# Building an antibody interface on RsfS

Let's begin with a methionine. It sits in a loop of our target, the bacterial ribosomal silencing factor RsfS, offering a flexible, oily side chain right beside a serine. Nearby are strands that mix acidic and hydrophobic residues, and a helical stretch rich in aromatics.

Here is the target: MKGNHILTDPAHDPVHDSEPDPERVEIPADATELAHRIVEIAADKKGNDILLLRTAELTSMADFFVICSGRSDRQVQALAGAIVDELRDDGIRPLGIEGRQSARWILLDFGSVIVHVFAPDEREFYGLERLWGKAAQVVRVV

And here is our starting antibody Fv: VH: QVQLVQSGAEVKKPGASVKVSCKASGYGSTLVLINWVRQAPGQGLEWMGEINPNRGKAYYDEKFQGRVTMTRDTSISTAYMELSRLRSDDTAVYYCARSRYFPPPYFDYWGQGTTVTVSS VL: DIQMTQSPSFLSASVGDRVTITCRASQSINYFLAWYQQKPEKAPKRLIYKATVLDSGVPSRFSGSGSGTEFTLTISSLQPEDFATYYCQQGYAFLTTFGQGTKLEIK

This is the structural model for those sequences.
């Protein structure tokens, strides 16, 4: 159905249940809550340039990516560790972790959310933000 | 040490469906995708889509949307690709291939291929 | 939407020759390029990823170079086992596409 001949102003249609945007995937509320919780943890631990990307329409990997940096190898490990530890206290464990030993790029897979914690040079080198440039930027914390 | 073993060759008539299996000896990591790539006789490689074996979510190339279904059975580490409404130009070797989440996704292990012949 | 164009499509060379195969992307793909070798009736085998990184077990006569839109696979001294078809692949964003292939035959 094209639906293009019904123009509604949201301010003038207060009771209508809108159809979902057919180009957008429905994301479970717990996936969205997890993504925002991870952003909060990274921000509390002084993660640099925290970016939440909506990826549900673009890949089979996850519904969201969280990308952030540490200023040093030690902070990269501390950020990744904090996310794992605080989510474990919430009863949430990662399905997998990559890159923890080098602390240049750590990937945490929580199923619906994948977290990328980078050293600054590695973030620029891999350029995930450009690679996934079609993904909506939901949150950015500088 | 990762091995992907595919089901055997298939001969099908136009209009039928084919379901190819890809059994992994182990994925080597939980952070992987299973891709399906086909190659018509004398032609190049054509990506069809991917499935996340942990999430069961698939993403298909536009050309195959509506005809292809990718699924998996985690209990036997097996991914499946089903192509419906077969045409003679679907005659090809169909490969499964593993990629890592580590961007960009490159295909490090390939199945041996499954020949599908579509003829009247 | 990213098109990958290989040149040449066909190459005839002798054992011991140095050969170069080029892959061009229709837009910048940074370093997100891989090279594959495929022998007749076999699955492709990855040779190089991230444009320049040799896969484990790949002989050192193979090398990759380039970034952005122009990439090169070089074989410094051809061996009999190198006669095959070579493909480039880009993995930019959520798309993946292959070049059309370069068939390398014995002269």
């Amino acid at each position: 159905m094209k639906g293009n001949h019904i123009l509604t102003d949201p301010a003038h249609d207060p009771v209508h249940d809108s159809e979902p945007d057919p180009e957008r995937v429905e994301i479970p509320a717990d996936a969205t809550e997890l993504a925002h919780r991870i952003v909060e943890i990274a921000a509390d631990k002084k993660g640099n340039d925290i970016l939440l990307l909506r990826t549900a329409e673009l890949t089979s990997m996850a519904d969201f990516f969280v990308i952030c940096s540490g200023r040093s190898d030690r902070q990269v490990q501390a950020l990744a560790g904090a996310i794992v530890d605080e989510l474990r206290d919430d009863g949430i464990r990662p399905l997998g972790i990559e890159g923890r030993q080098s602390a240049r790029w750590i990937l945490l897979d929580f199923g619906s959310v994948i977290v990328h914690v980078f050293a600054p040079d590695e973030r620029e080198f891999y350029g995930l933000e450009r690679l996934w440039g079609k993904a909506a930027q939901v949150v950015r914390v500088v | 040490q990762v091995q992907l073993v595919q089901s055997g060759a298939e001969v099908k008539k136009p209009g039928a469906s084919v379901k190819v299996s890809c059994k992994a000896s182990g994925y080597g990591s939980t952070l992987v995708l299973i891709n399906w790539v086909r190659q018509a006789p004398g032609q190049g490689l054509e990506w069809m889509g991917e499935i996340n074996p942990n999430r069961g979510k698939a993403y298909y190339d536009e050309k195959f949307q509506g005809r292809v279904t990718m699924t998996r059975d985690t209990s036997i580490s097996t991914a499946y690709m089903e192509l419906s409404r077969l045409r003679s130009d679907d005659t090809a070797v169909y490969y499964c291939a593993r990629s890592r989440y580590f961007p960009p996704p490159y295909f490090d292990y390939w199945g041996q291929g499954t020949t599908v012949t579509v003829s009247s | 939407d990213i098109q990958m164009t290989q040149s040449p499509s066909f190459l005839s060379a002798s054992v011991g020759d140095r050969v170069t195969i080029t892959c061009r992307a229709s837009q910048s793909i940074n370093y997100f390029l891989a090279w594959y070798q495929q022998k007749p009736e076999k699955a492709p085998k990855r040779l190089i990823y991230k444009a320049t990184v040799l896969d484990s077990g790949v002989p050192s006569r193979f090398s990759g170079s380039g970034s952005g839109t122009e990439f090169t696979l070089t074989i410094s001294s051809l061996q009999p086992e190198d006669f095959a078809t070579y493909y480039c692949q880009q993995g930019y964003a959520f798309l993946t596409t292959f070049g059309q292939g370069t068939k390398l035959e014995i002269k």

Numbering runs sequentially along each chain. H: and L: mark the binder's heavy and light chains, and unprefixed residues are the target's. Every structure and every change in binding here is computed, with no measurement to confirm it. We compare each mutant with the current lead, initially the starting design.

## Around the methionine loop and the strands

We start with H:serine 29 to glycine, H:leucine 31 to isoleucine and H:asparagine 52 to aspartate. H:Ser29 hydrogen-bonds to Glu98, H:Leu31 lies against Glu98, Leu107 and Asp109, and H:Asn52 bonds to the Ser60 backbone. With these mutations in place, predicted binding is weaker than for the current lead. The pose shifts, and although H:Ile31 reaches Met61 and Ile114, both hydrogen bonds disappear. Aspartate lacks asparagine's donor group, which may explain part of the loss.

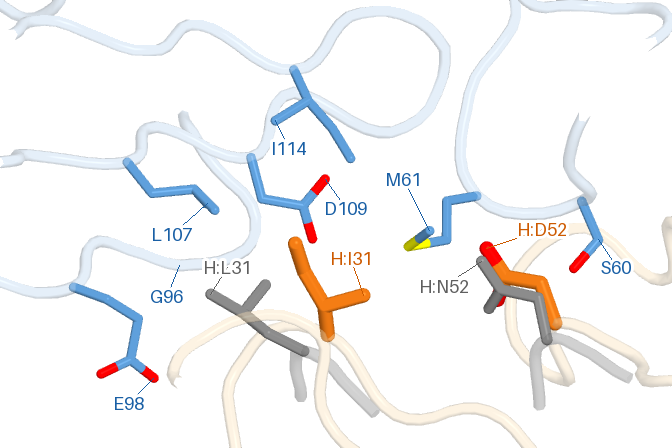
H:leucine 31 to isoleucine and H:asparagine 52 to aspartate near Ser60, Met61 and Leu107, with old side chains gray, new ones orange and target residues blue. Only one of the repeated predictions is pictured each time, with dashes for its possible hydrogen bonds; the description keeps to bonds found in a majority of the models.

Now take H:serine 29 to lysine, H:leucine 33 to isoleucine and H:phenylalanine 102 to tyrosine. The originals contact Glu98, Met61 and Trp105, respectively. Binding under these mutations is predicted to be impaired. In a shifted pose, H:Tyr102 adds Glu98 and Leu107, while H:Lys29 finds no stable partner. H:Ile33 still meets Met61, though its branching may fit less well.

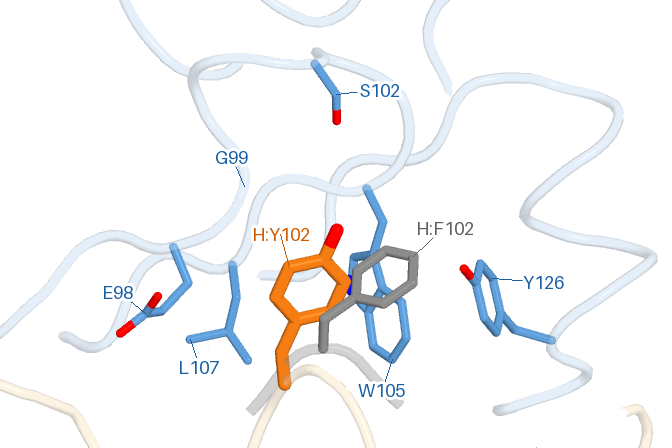
H:phenylalanine 102 to tyrosine, near Glu98, Trp105 and Leu107.

Next come H:leucine 31 to arginine, facing the strands, and H:tyrosine 101 to phenylalanine, where CDR-H3 rests on Met61 and Ile114. All told, this mutant is predicted to bind about the same. H:Arg31 forms salt bridges with Glu98 and Asp109, and H:Phe101 keeps the ring's contacts. Losses elsewhere may offset any gain: H:Arg55 releases the Ser60 backbone, and L:Phe94 leaves Lys134.

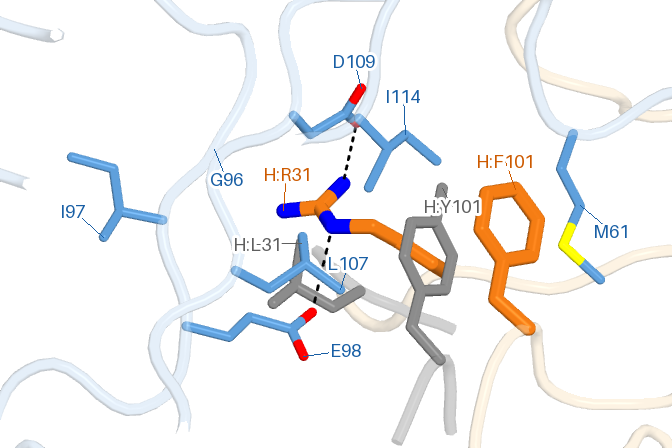
H:leucine 31 to arginine and H:tyrosine 101 to phenylalanine, with Met61, Glu98, Asp109 and Ile114.

Consider H:leucine 33 to aspartate, H:arginine 55 to tyrosine and L:phenylalanine 32 to tryptophan. H:Leu33 touches Met61, H:Arg55 bonds to Ser60 and pairs with Asp63, and L:Phe32 touches Leu131. Once these are introduced, we have a weaker predicted binder. It repositions, with H:Asp33 bonding to Ser60, H:Tyr55 bonding to Asp63 and L:Trp32 against Tyr126. These probably fail to repay the lost salt bridge and methionine packing.

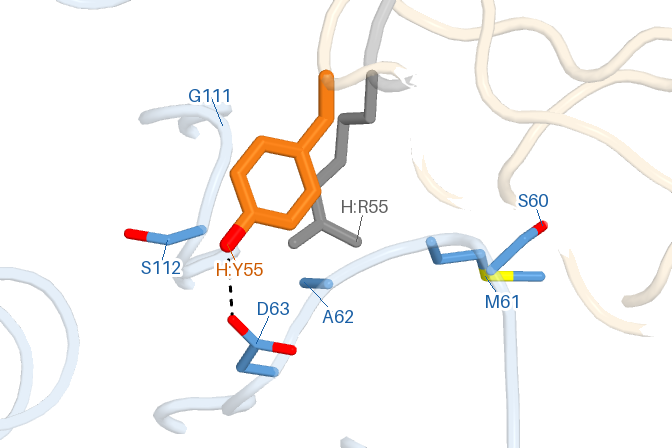
H:arginine 55 to tyrosine, beside Asp63, Gly111 and Ser112.

We turn to H:serine 29 to arginine and L:phenylalanine 94 to leucine. The serine bonds to Glu98, and the CDR-L3 ring contacts Leu58, Trp132 and Lys134. After these mutations, the binder is expected to hold on about as tightly as the current lead. L:Leu94 retains Leu58 and Trp132, and H:Arg29 makes no lasting contact, suggesting that the serine's bond is dispensable.

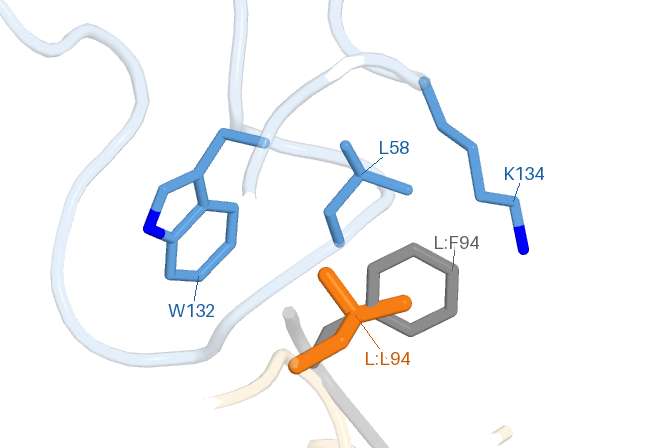
L:phenylalanine 94 to leucine, among Leu58, Trp132 and Lys134.

What about H:leucine 33 to serine and H:phenylalanine 102 to isoleucine, at the contacts with Met61 and Trp105? With this pair, the modelled hold loosens. The pose moves, and both new side chains only graze the target. Each mutant replacing H:Leu33 has fallen behind, so its fit to Met61 probably matters, although it never changes alone.

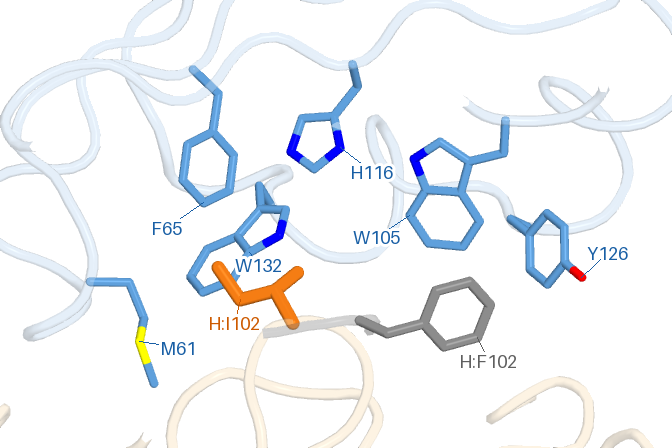
H:phenylalanine 102 to isoleucine, with Met61, Trp105 and His116.

## The helical patch and its neighbors

On the light chain, we try L:tyrosine 31 to tryptophan and L:tyrosine 92 to valine. L:Tyr31 brushes Phe125, while L:Tyr92 lies against Arg130 and Leu131 and bonds to the Arg130 backbone. With both in place, computed binding is about the same as for the current lead. L:Val92 disengages, but L:Trp31 settles against Phe125 and Tyr126, plausibly trading one aromatic contact surface for another.

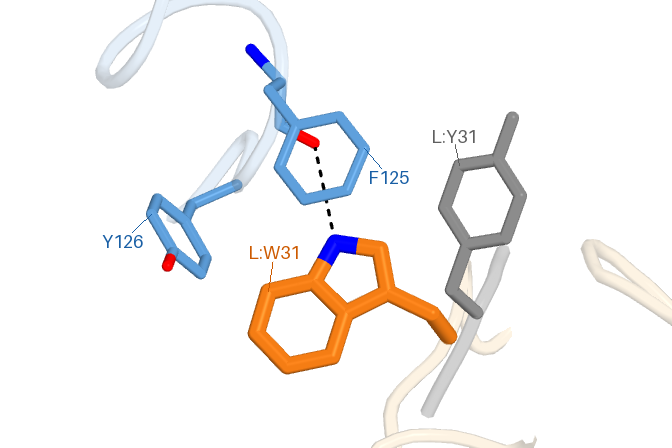
L:tyrosine 31 to tryptophan, beside Phe125 and Tyr126.

The next mutant combines H:glutamate 50 to leucine, L:tyrosine 92 to tryptophan and L:alanine 93 to phenylalanine. H:Glu50 hydrogen-bonds to Ser60's side chain and backbone, L:Tyr92 contacts Arg130 and Leu131, and L:Ala93 skims Leu131 and Trp132. Predicted binding under this combination is severely impaired. No reliable pose emerges, so we can only speculate: leucine cannot supply those bonds, and the larger rings may crowd the helix.

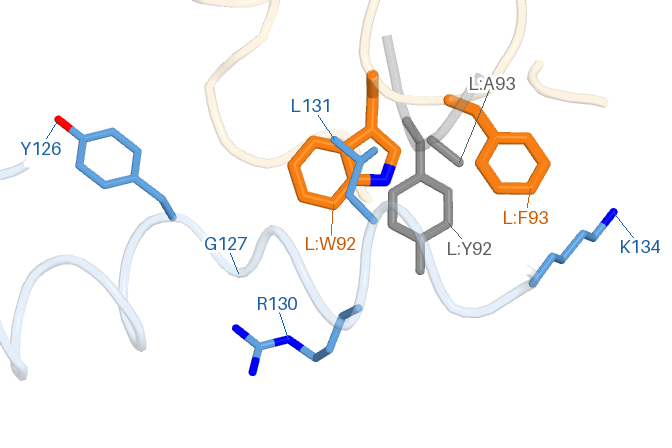
L:tyrosine 92 to tryptophan and L:alanine 93 to phenylalanine, near Arg130, Leu131 and Lys134.

Now we have H:leucine 31 to arginine, H:proline 105 to tyrosine and L:tyrosine 92 to threonine. The leucine lies on the strands and the old tyrosine on Arg130 and Leu131, while the proline has no regular partner. All told, this mutant is predicted to bind more strongly, and it becomes the current lead. In an altered pose, H:Arg31 pairs with Glu98, H:Tyr105 reaches Met61 and Trp132, and L:Thr92 keeps Leu131. Charge pairing and added aromatic surface may both help, though the earlier mutant carrying this arginine shows no gain.

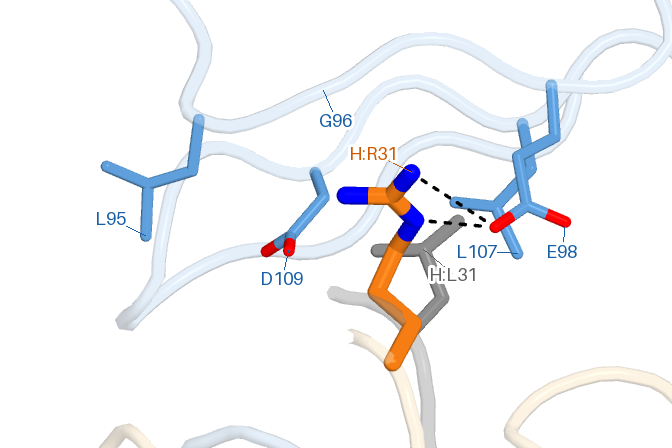
H:leucine 31 to arginine, near Glu98, Leu107 and Asp109.

## Where CDR-H2 and CDR-H3 meet the target

From here, take H:lysine 57 to tyrosine, H:alanine 58 to threonine and H:proline 103 to tryptophan. The lysine pairs with Asp63, the alanine grazes Ser60, and the proline nestles against Trp105, Leu128 and Leu131. Once these are introduced, the Fv becomes a far weaker predicted binder. It cannot be placed with confidence, so contacts offer no explanation. A lost charge pair or excess bulk in the proline's place could be responsible.

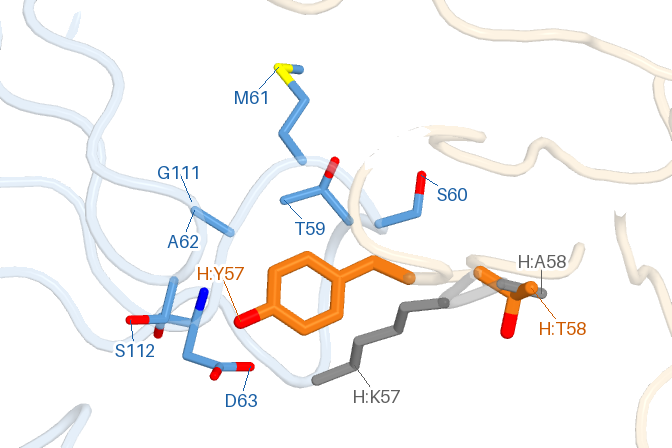
H:lysine 57 to tyrosine and H:alanine 58 to threonine, laid onto the current lead's pose near Ser60 and Asp63.

Next are H:asparagine 54 to threonine and H:tyrosine 101 to phenylalanine. The asparagine has no persistent contact, and the tyrosine rests on Met61 and Ile114. After these mutations, the modelled binder holds on more tightly, and we carry both forward. H:Thr54 just brushes Leu95, and H:Phe101 keeps the same partners. The contacts explain little, but dropping a hydroxyl may suit this oily spot, at least in this background.

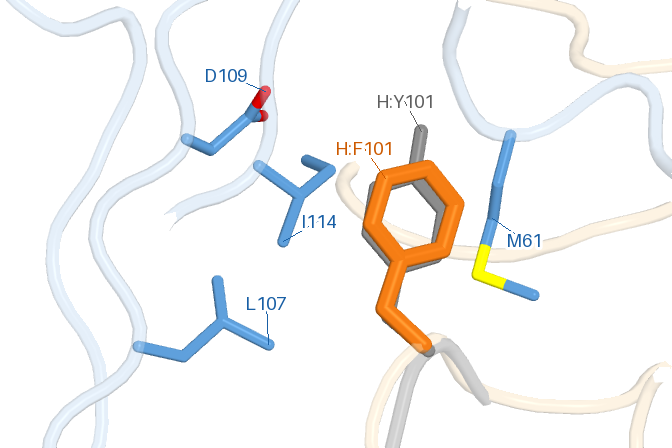
H:tyrosine 101 to phenylalanine, beside Met61, Leu107 and Ile114.

Then come H:phenylalanine 101 to tyrosine and H:phenylalanine 102 to glycine. The first ring covers Met61 and Ile114, the second Glu98, Trp105 and Leu107. With this pair, the predicted hold loosens sharply. The pose shifts, H:Tyr101 moves to Asp109, and H:Gly102 scarcely reaches Met61. H:Glu50 also loses Thr59, and H:Tyr105 loses Trp132. Changing both neighbors seems to unseat the loop.

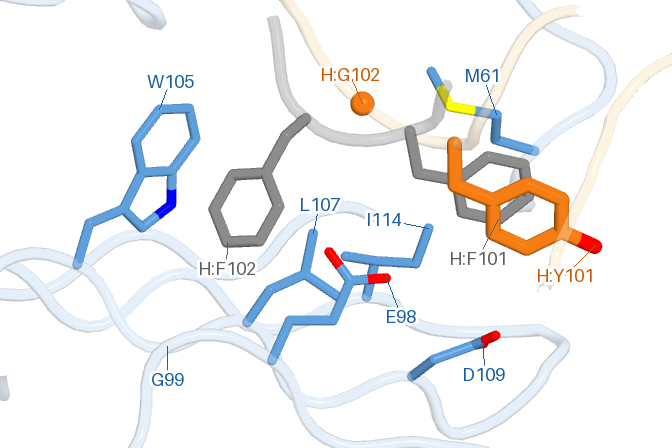
H:phenylalanine 101 to tyrosine and H:phenylalanine 102 to glycine, with Met61, Trp105, Asp109 and Ile114.

## The light-chain loops and CDR-H3

Consider L:valine 53 to isoleucine, L:glycine 91 to histidine and L:phenylalanine 94 to glycine. Only the phenylalanine has steady contacts, now with Leu131, Trp132 and Lys134. With these in place, predicted binding roughly matches the current lead. L:Ile53 stays unengaged, and L:His91 and L:Gly94 touch only lightly. The ring may be expendable, or new contacts, such as L:Phe32 with Arg130, may compensate.

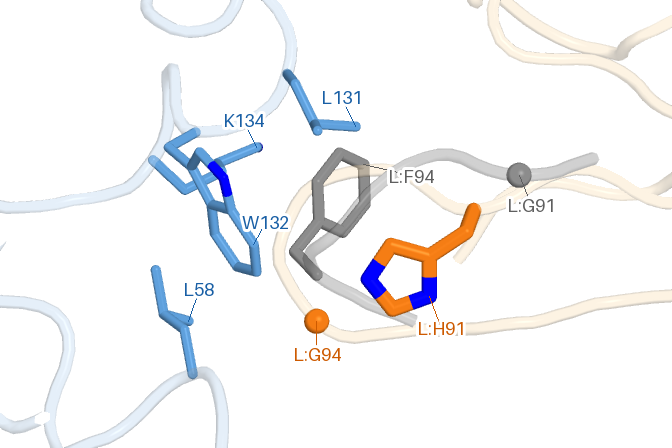
L:phenylalanine 94 to glycine and L:glycine 91 to histidine, near Leu58, Leu131 and Trp132.

Now pair H:phenylalanine 102 to glycine with L:glycine 91 to histidine. The ring lies across Glu98, Trp105 and Leu107, and L:Gly91 has no stable partner. Computed binding under these mutations is preserved. Both replacements make only glancing contact, while H:Arg100 gains a salt bridge to Glu98 and H:Arg31 loses one to Asp109. So the earlier sharp drop probably involves H:Tyr101, alone or together with the glycine.

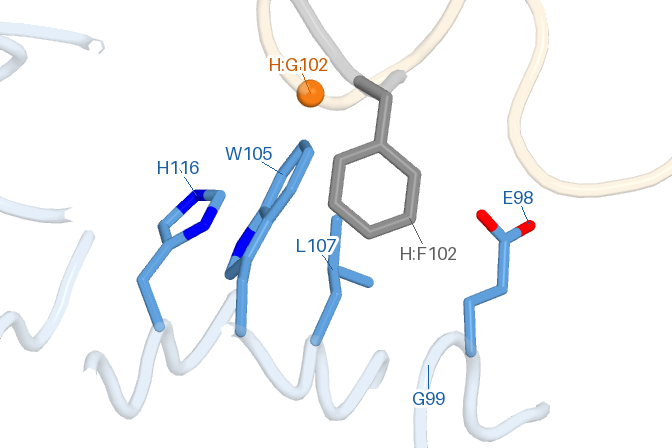
H:phenylalanine 102 to glycine, near Trp105, Leu107 and His116.

Our next mutant has H:phenylalanine 102 to glycine, L:asparagine 30 to aspartate and L:phenylalanine 94 to glycine. The rings sit by Trp105 and Trp132, respectively, and the asparagine bonds to the Phe125 backbone. All told, it is predicted to bind more strongly, and it takes over as the current lead. The glycines hardly touch the target, but L:Asp30 forms a salt bridge with Arg130. H:Tyr105 leaves Met61 and Trp132 to lie against Tyr126 and bond to its backbone. The charge pair plausibly helps, and the glycines may allow the repacking, but we cannot separate their effects.

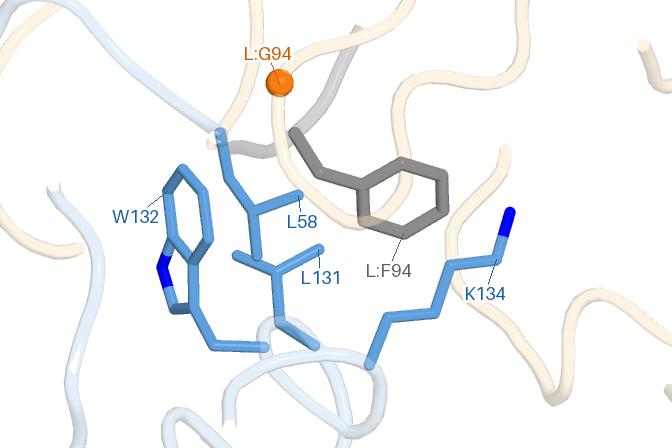
L:phenylalanine 94 to glycine, with Leu58, Leu131, Trp132 and Lys134.

Take H:asparagine 52 to leucine and H:tyrosine 105 to isoleucine. The asparagine bonds to the backbone of Ser60 and Met61, and the tyrosine engages Tyr126, Leu128 and Leu131. Once these are introduced, the Fv is expected to be a much weaker binder, so the current lead stays. H:Leu52 still touches the loop but makes no hydrogen bonds, and H:Ile105 keeps only Leu131. Hydrophobic contact alone apparently cannot replace what is lost.

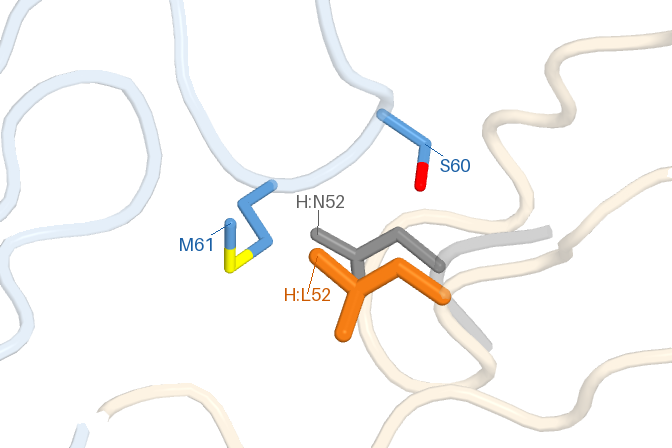
H:asparagine 52 to leucine, beside Ser60 and Met61.

## The whole interface

The best design overall carries H:Arg31, H:Thr54, H:Phe101, H:Gly102, H:Tyr105, L:Asp30, L:Thr92 and L:Gly94. Its predicted binding is far stronger than the starting design's, and its interface is modelled with confidence.

Here is its sequence: VH: QVQLVQSGAEVKKPGASVKVSCKASGYGSTRVLINWVRQAPGQGLEWMGEINPTRGKAYYDEKFQGRVTMTRDTSISTAYMELSRLRSDDTAVYYCARSRFGPPYYFDYWGQGTTVTVSS VL: DIQMTQSPSFLSASVGDRVTITCRASQSIDYFLAWYQQKPEKAPKRLIYKATVLDSGVPSRFSGSGSGTEFTLTISSLQPEDFATYYCQQGTAGLTTFGQGTKLEIK

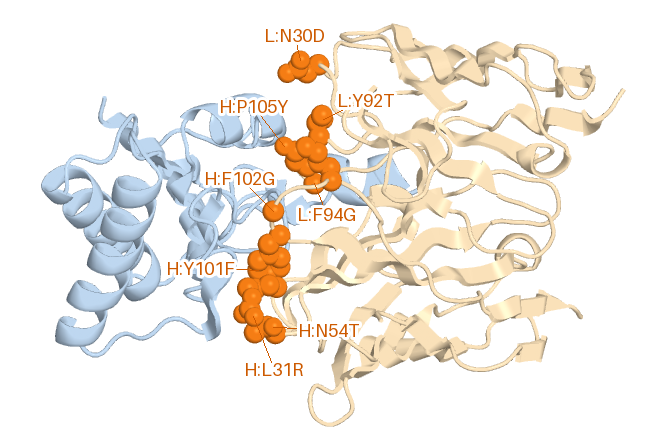
The final complex, with RsfS pale blue, the binder pale orange and side chains that differ from the start as orange spheres.

So what does RsfS want? At the methionine loop, the predictions favor hydrogen-bonding partners for Ser60 and the nearby backbone, H:Glu50 and H:Asn52, with hydrophobic H:Leu33 and H:Phe101 against Met61. Around that center they favor complementary charges: H:Arg31 and H:Arg100 at the acidic strands, H:Arg55 and H:Lys57 at Asp63, and L:Asp30 at Arg130. Toward the helical patch, they favor compact H:Pro103 and aromatic H:Tyr105 against Tyr126, with L:Phe32 on Leu131.

The rings at H:102 and L:94 appear optional, depending on their surroundings. What the predictions discourage is swapping the loop's polar partners for oily ones, replacing H:Leu33, or forcing large rings into H:103 and L:93. Because the mutations always come in groups, each of these preferences remains an inference.